# Fitting a helical minibinder to FliT

A surface that mixes oily side chains with charged ones poses an awkward problem: a binder has to cover the hydrocarbon without stranding the charges. Protein FliT from Neptunomonas offers such a site, with isoleucines set among acidic and basic residues on its helices and a connecting loop. All structures and binding effects described here were predicted by computation, with no experimental measurements behind them.

The target sequence: MLAIIKQVFDITQEINQLCLNNEWQKIEQLQANRAQLIQQAEQLSIPDNESSSLEIDRLIREIQKTDALMMPKITQQIQALANERKKATQGAKMTKAYQST

The starting minibinder, 91 residues long: MSEEKFKRLKKRLRKLINSVPEEEVEDLRLLKVAVSIRFYVFRRRARDSPDPELIKEVKEFIKYVKKKIERFSEEIREVFLEALEVLIEFL

Folding the sequences together gives this model.
């Protein structure tokens, strides 16, 4: 479990850095990768080793804290990008119609 | 005793996860892992060296979980609330 939670943490930090830098193109794939790792972690037992369980606890707290700050911004930006894609598609469609006259 | 109750709650939640919308399931799984690890960590701390800081951390975690579960179905909220009661009985 610890190794998987470390990967979840690393991806969370990477997503946060991309969010802070307004670099949105990789975030969707990183979210999908993270979701798969969270699913794997959820199916595992908690390790009986004290140092491992304390480190997992620490990492999960950091993940949750980072998510609380970044996820609202990411959700808003995904919606904004979806709206811009919709406008760009409609604009291209209209441009093609005029040009084919 | 408490471990057996917690095991039953985990089994109940696993059945309910299948009915959760895909956009909510990641948050739910992460919260399940968080509660599971906190149960283990708090239980160990309470047995080995009880301290006043433990009670503060438990109260903060309960508040956090209660807020996070507001978006989920009544059945899922009930599972988490019962899990928190098991955690409190420990202390």
């Amino acid at each position: 479990m610890l190794a998987i939670i470390k990967q979840v943490f690393d991806i969370t930090q990477e997503i946060n850095q991309l969010c802070l830098n307004n670099e949105w193109q990789k975030i969707e794939q990183l979210q999908a990768n993270r979701a798969q790792l969270i699913q794997q972690a959820e199916q595992l037992s908690i390790p009986d080793n004290e140092s491992s369980s304390l480190e997992i606890d620490r990492l999960i707290r950091e993940i949750q804290k980072t998510d609380a700050l970044m996820m609202p911004k990411i959700t808003q930006q995904i919606q904004a990008l979806a709206n811009e894609r919709k406008k760009a598609t409609q604009g291209a469609k209209m441009t093609k119609a005029y040009q084919s006259t | 005793m408490s471990e057996e109750k917690f095991k039953r709650l985990k089994k109940r939640l696993r059945k309910l996860i299948n009915s959760v919308p895909e956009e909510e399931v990641e948050d739910l799984r992460l919260l399940k892992v968080a509660v599971s690890i906190r149960f283990y960590v708090f239980r160990r701390r309470a047995r080995d060296s009880p301290d006043p800081e433990l009670i503060k951390e438990v109260k903060e975690f309960i508040k956090y979980v209660k807020k996070k579960i507001e978006r989920f179905s009544e059945e899922i909220r009930e599972v988490f609330l019962e899990a928190l009661e098991v955690l409190i009985e420990f202390l």

The binder met FliT mostly through its helix 2. Its V33 and I37 lay against the target's I60, I46 and I56, while its E26, K32 and R38 formed salt bridges with the target's R34, E42 and D57, respectively. Mutations always refer to the binder, and each variant was built on the reference, the best design up to that point.

## Helix 2 and the target's loop

R29F/K32N/I37K/Y40T was expected to hurt binding badly. No reliable pose emerged, so the new contacts are unknown. Putting a charge where I37 had met the target's I46 and I56 was a plausible cause, though the variant also removed K32's salt bridge and the Y40 ring that lay along FliT's loop.

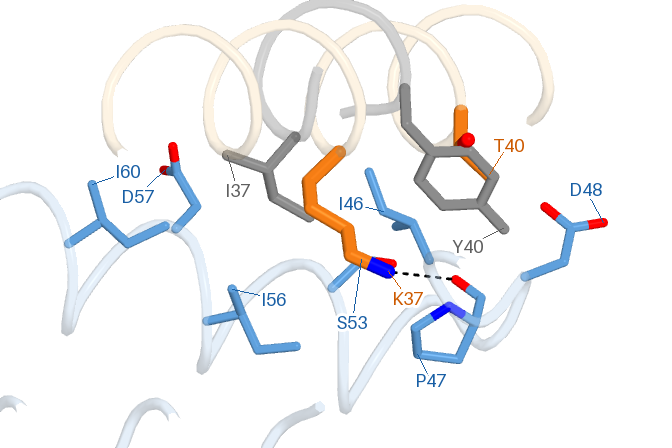
I37K and Y40T near the target's I46, D48, S53 and I56, with old side chains in gray, new ones in orange and target residues in blue. Dashes in these pictures mark polar contacts in a single prediction; some don't hold up in repeat predictions, and the text doesn't count them.

A large predicted loss also followed E26Q/K32Q/Y40L/V41T. The glutamines stayed in contact but gave up the salt bridges to the target's R34 and E42. Leucine at 40 kept the target's I46 but lost the hydrogen bond to its D48 backbone, and threonine at 41 left its L54 and D57. The damage could not be assigned to any one change.

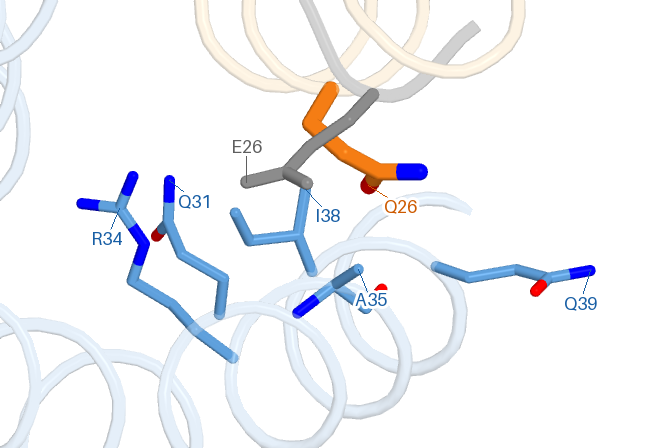
E26Q beside the target's R34, A35 and I38.

V33F alone was expected to hurt severely. Valine had rested on the target's E42 and I60, whereas phenylalanine left I60 and reached FliT's I5, I38 and A41. The pose shifted, and the binder's K32, S36 and I37 each lost packing. The ring was probably too bulky to let the helix sit as before.

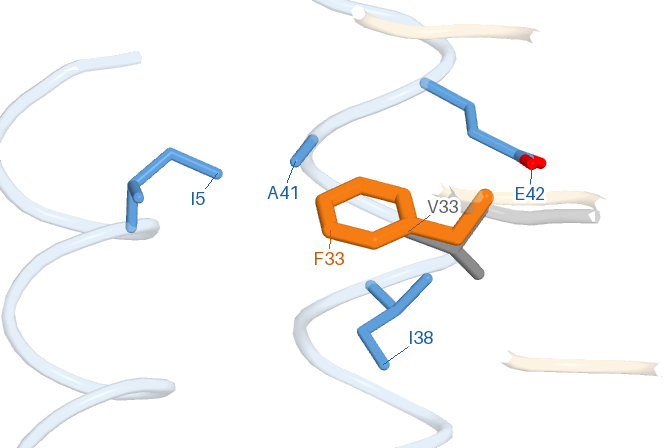
V33F among the target's I5, I38, A41 and E42, with the old binder overlaid on the new pose.

## The isoleucine patch and its flanks

For E26V/L30Y/K32V/I37A, the prediction was weaker binding. Tyrosine at 30 reached the target's V8, I38 and I63, where leucine had made only glancing contacts, and hydrogen-bonded to its R34. However, the valines could not form the old salt bridges, and alanine at 37 kept only the target's I56. Those losses may have outweighed the new packing.

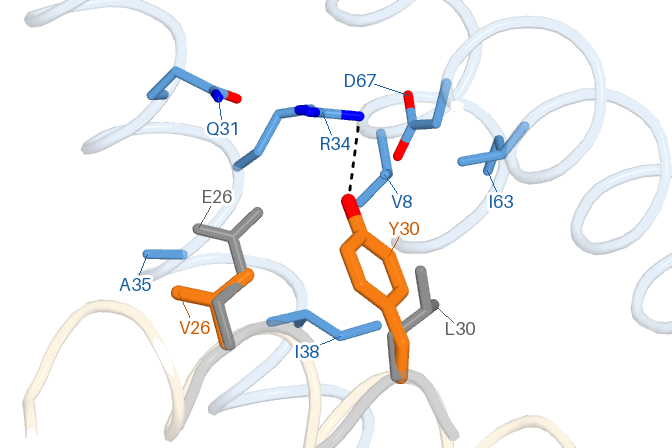
L30Y and E26V with the target's V8, R34, A35, I38 and I63.

K32Q/I37A/V41W/R44H was likewise expected to hurt. Alanine at 37 no longer reached the target's I46, and tryptophan at 41 lay on its E50 instead of its L54 and D57. Glutamine at 32 traded a salt bridge for a hydrogen bond, while histidine at 44 lost the hydrogen bond to FliT's S53.

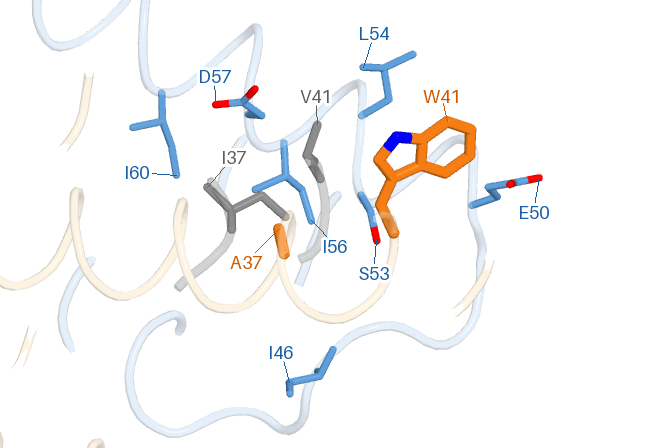
I37A and V41W near the target's I46, E50, S53, L54 and I56.

With L30I/S36L/I37K, predicted binding fell steeply, and the binder could not be placed with confidence. Both variants carrying I37K had now ended this way, suggesting that lysine's charge suited the isoleucine patch poorly, although it was never tried alone.

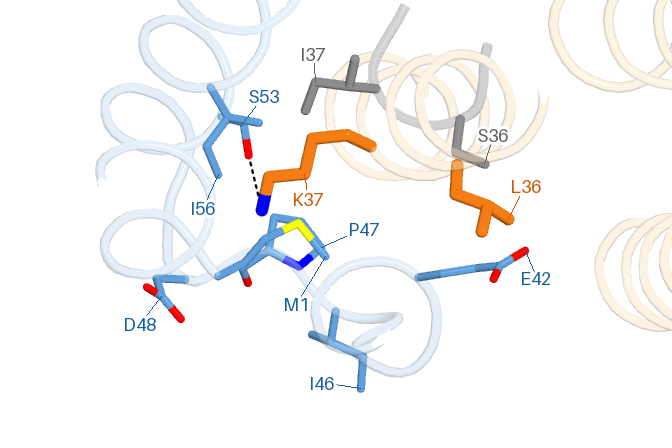
I37K and S36L near the target's I46, P47, S53 and I56.

E26R/L31V/V33Y/Y64L was expected to do great harm and gave no dependable pose. It put a ring at 33 again, placed a positive charge where E26 had paired with the target's R34, and removed helix 3's hydrogen bond to FliT's Q64. Any of these could have contributed.

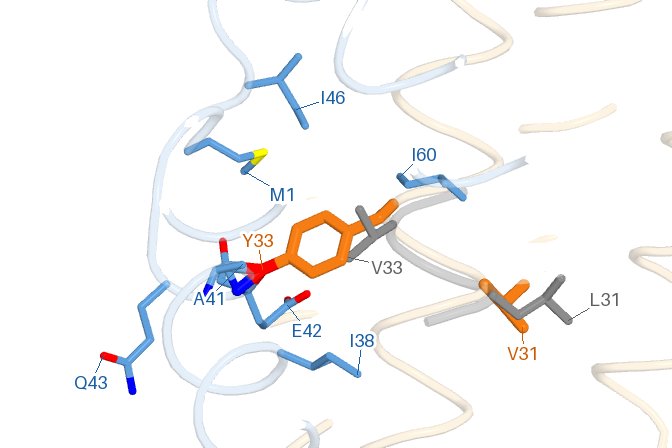
V33Y and L31V with the target's I38, A41, E42 and I60.

## Along the length of helix 2

V25R was expected to help, and it became the reference. Neither valine nor arginine at this spot early in helix 2 held a steady contact with FliT, so the contacts did not explain the gain.

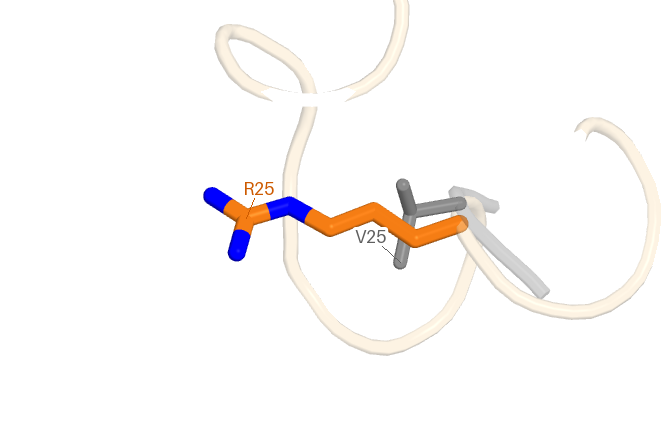
V25R, with no target residue close enough to be drawn.

R29L/L30V/V33F/Y64L came out far weaker in the prediction. Phenylalanine at 33 again reached toward the target's I5, and I37 again lost the target's S53, echoing the single mutation. Leucine at 29 moved from FliT's Q39 and E42 to its A35 and I38, valine at 30 touched its D67, and leucine at 64 only grazed its Q64.

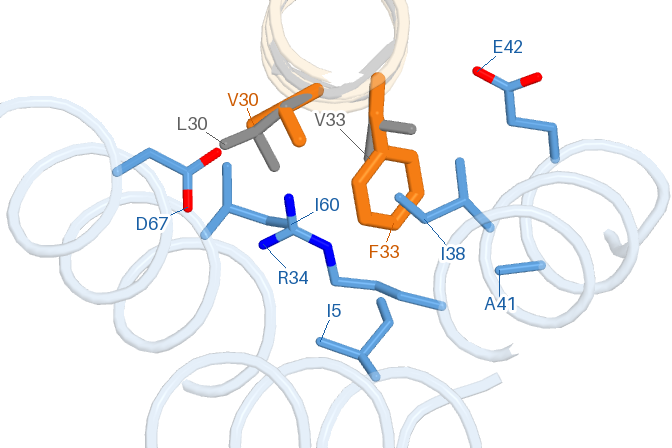
V33F and L30V near the target's I5, I38, I60 and D67, with the old binder overlaid on the new pose.

V33I/R38M/Y40H improved predicted binding and was carried forward. Isoleucine at 33 kept valine's contacts and added the target's A41. Methionine at 38 gave up the salt bridge to FliT's D57, but packed against its L54 and D57 and removed a positive charge from beside its R61. Histidine at 40 held the target's I46 while releasing its D48. Better packing and less repulsion may both have helped, but no variant separated them.

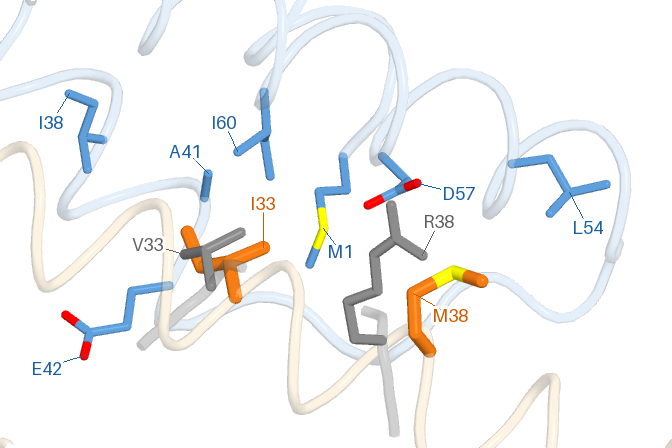
V33I and R38M with the target's A41, E42, L54, D57 and I60.

## Helix 3 and the outlying positions

R45W/E60Q/Y64F/K68R was expected to hurt greatly. The binder took a different pose, with its helix 3 residues 64 and 68 over the target's I78, and tryptophan at 45 on the target's Q64 instead of its E50. Losing E60's salt bridge to FliT's R61 and Y64's hydrogen bond to its Q64 may have loosened the original placement.

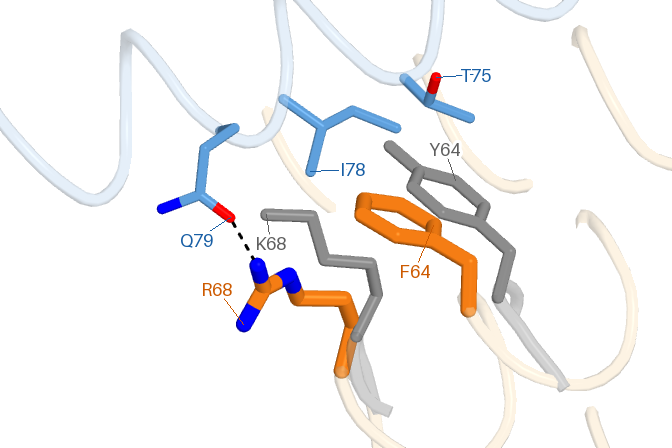
Y64F and K68R by the target's T75, I78 and Q79, with the old binder overlaid on the new pose.

K10V, in helix 1, also brought a large predicted loss. The pose changed even though neither side chain had a steady contact with FliT. Valine favors helices less than lysine does, so an effect on the binder's own fold was possible, but the contacts offered no explanation.

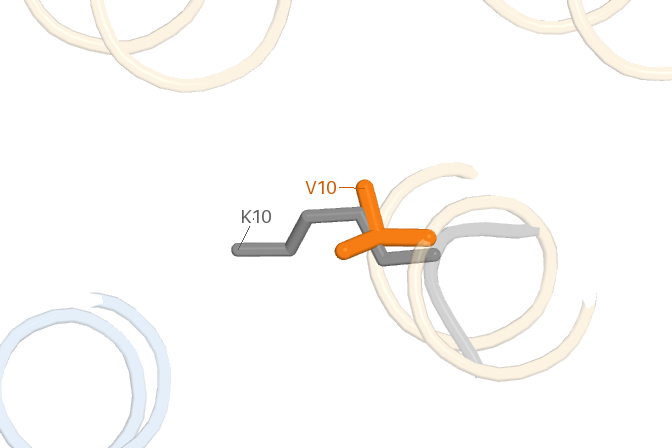
K10V, with the old binder overlaid on the new pose and no target residue near enough to draw.

E23N/L31R/I37V/F90L was expected to help and became the new reference. Arginine at 31 hydrogen-bonded to the target's Q64, which leucine had only brushed, while helix 3 lost its hold on that residue and its salt bridge to FliT's R61. Valine at 37 kept the target's S53 and I56 but dropped its M1, I46 and P47. Positions 23 and 90 had no steady target contact, leaving the source of the gain uncertain.

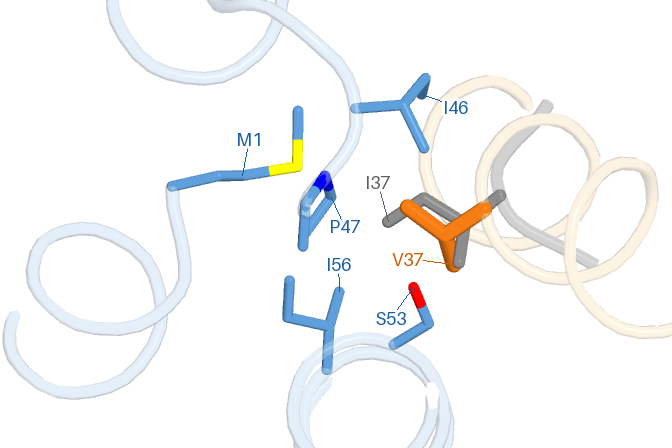
I37V among the target's M1, I46, P47, S53 and I56.

## The charged rim and the patch within it

R29L made essentially no predicted difference and was not kept. Leucine still lay against the target's I38 and E42, but lost its Q39 and the salt bridge to E42. That bridge appeared dispensable, perhaps because the binder's K32 paired with the same glutamate.

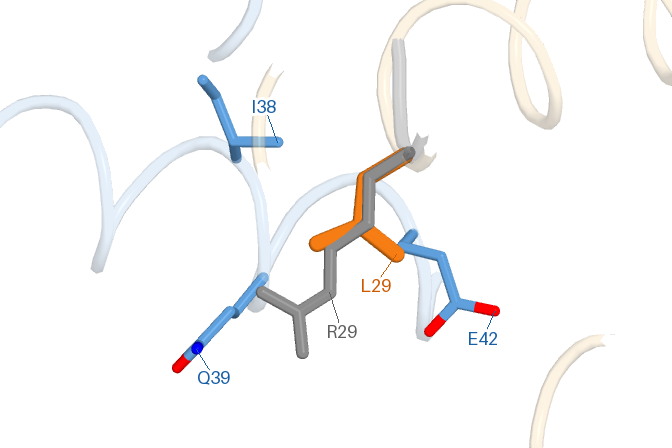
R29L beside the target's I38, Q39 and E42.

E26D/V41L/Y64R was expected to hurt. The shorter aspartate lost the salt bridge to the target's R34, while leucine at 41 added packing on its S53 and L54. Arginine at 64 paired with FliT's D57 but brought a like charge close to its R61, and the binder's V37 slipped off the target's I56.

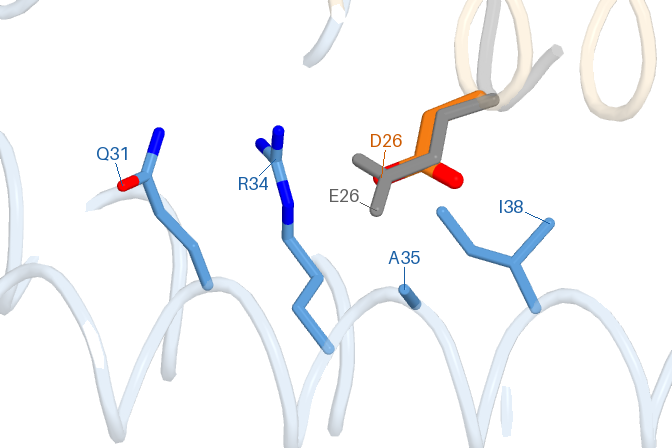
E26D next to the target's R34, A35 and I38.

Predicted binding dropped sharply with I33V/V37W/H40V/Y64D, for which no trustworthy pose was found. Valine at 33 had been accommodated in earlier references, so crowding by tryptophan against the target's S53 and I56 was a likelier cause. The changes at 40 and 64 could also have mattered.

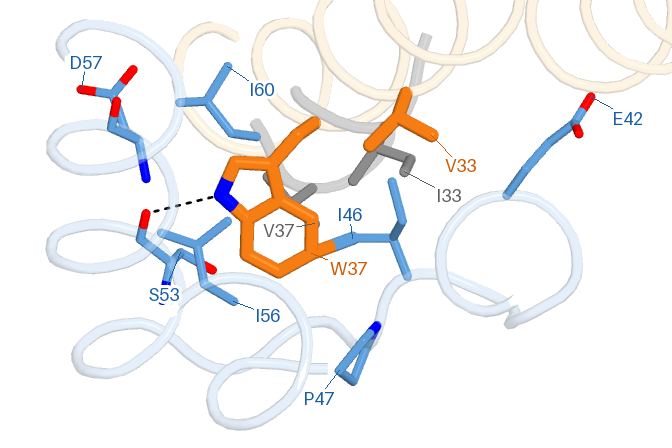
V37W and I33V with the target's E42, S53, I56 and I60.

E26D/R31L/A34V/M38L was expected to leave binding about the same, and the reference stood. The salt bridge to the target's R34 disappeared, as did position 31's hydrogen bond to its Q64, but the binder's Y64 regained a hydrogen bond there. Valine at 34 stayed on FliT's I60, and leucine at 38 kept its D57 while losing its L54. The polar contacts seemed partly interchangeable.

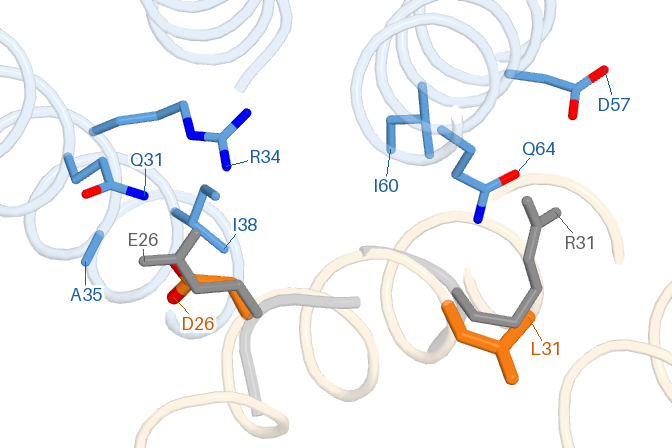
E26D and R31L near the target's R34, I38 and Q64.

R29Q/R45F/F61Y was expected to hurt considerably. The pose shifted, phenylalanine at 45 lost arginine's salt bridge to the target's E50, and tyrosine at 61 settled against its R61. Glutamine at 29 kept the same contacts as the harmless leucine had, which pointed tentatively to the other two mutations.

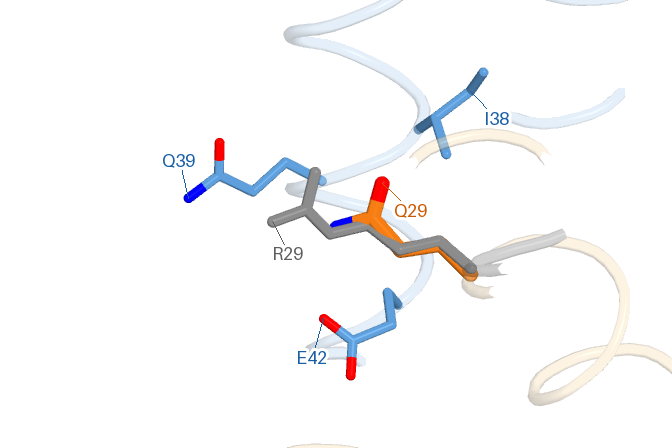
R29Q beside the target's I38, Q39 and E42.

## What FliT asks of a binder

The best design carried E23N/L31R/I37V/F90L on top of V25R and V33I/R38M/Y40H. Its modelled interface was confident, and its predicted binding was far better than the start's.

The final sequence: MSEEKFKRLKKRLRKLINSVPENEREDLRLRKIAVSVMFHVFRRRARDSPDPELIKEVKEFIKYVKKKIERFSEEIREVFLEALEVLIELL

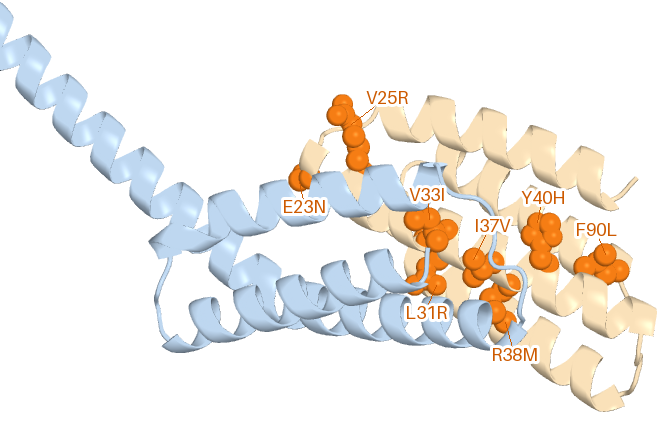
The final complex, with FliT in pale blue, the binder in pale orange and side chains that differ from the start as orange spheres.

The predictions favored a helix 2 with modestly sized nonpolar side chains at its center: isoleucine at 33 against the target's A41 and I60, and valine or isoleucine at 37 against its I56. Alongside them, the binder's L30 and A34 covered FliT's I60, M38 met its L54 and D57, and H40 rested on its I46.

Around that core, the favored design placed E26 opposite the target's R34, K32 and R29 opposite its E42, R45 opposite its E50, and a hydrogen-bonding side chain at its Q64. The salt bridges from 26 and 29 could each be lost without a net predicted cost. Away from the contact, arginine at 25 and lysine at 10 were preferred to valine, for reasons that remained unclear.

The clearest thing to avoid was an aromatic ring at 33. Lysine, tryptophan or alanine at 37, an uncharged residue at 32, an aromatic at 45 and arginine at 64 also appeared only in variants predicted to bind less well, though always alongside other mutations.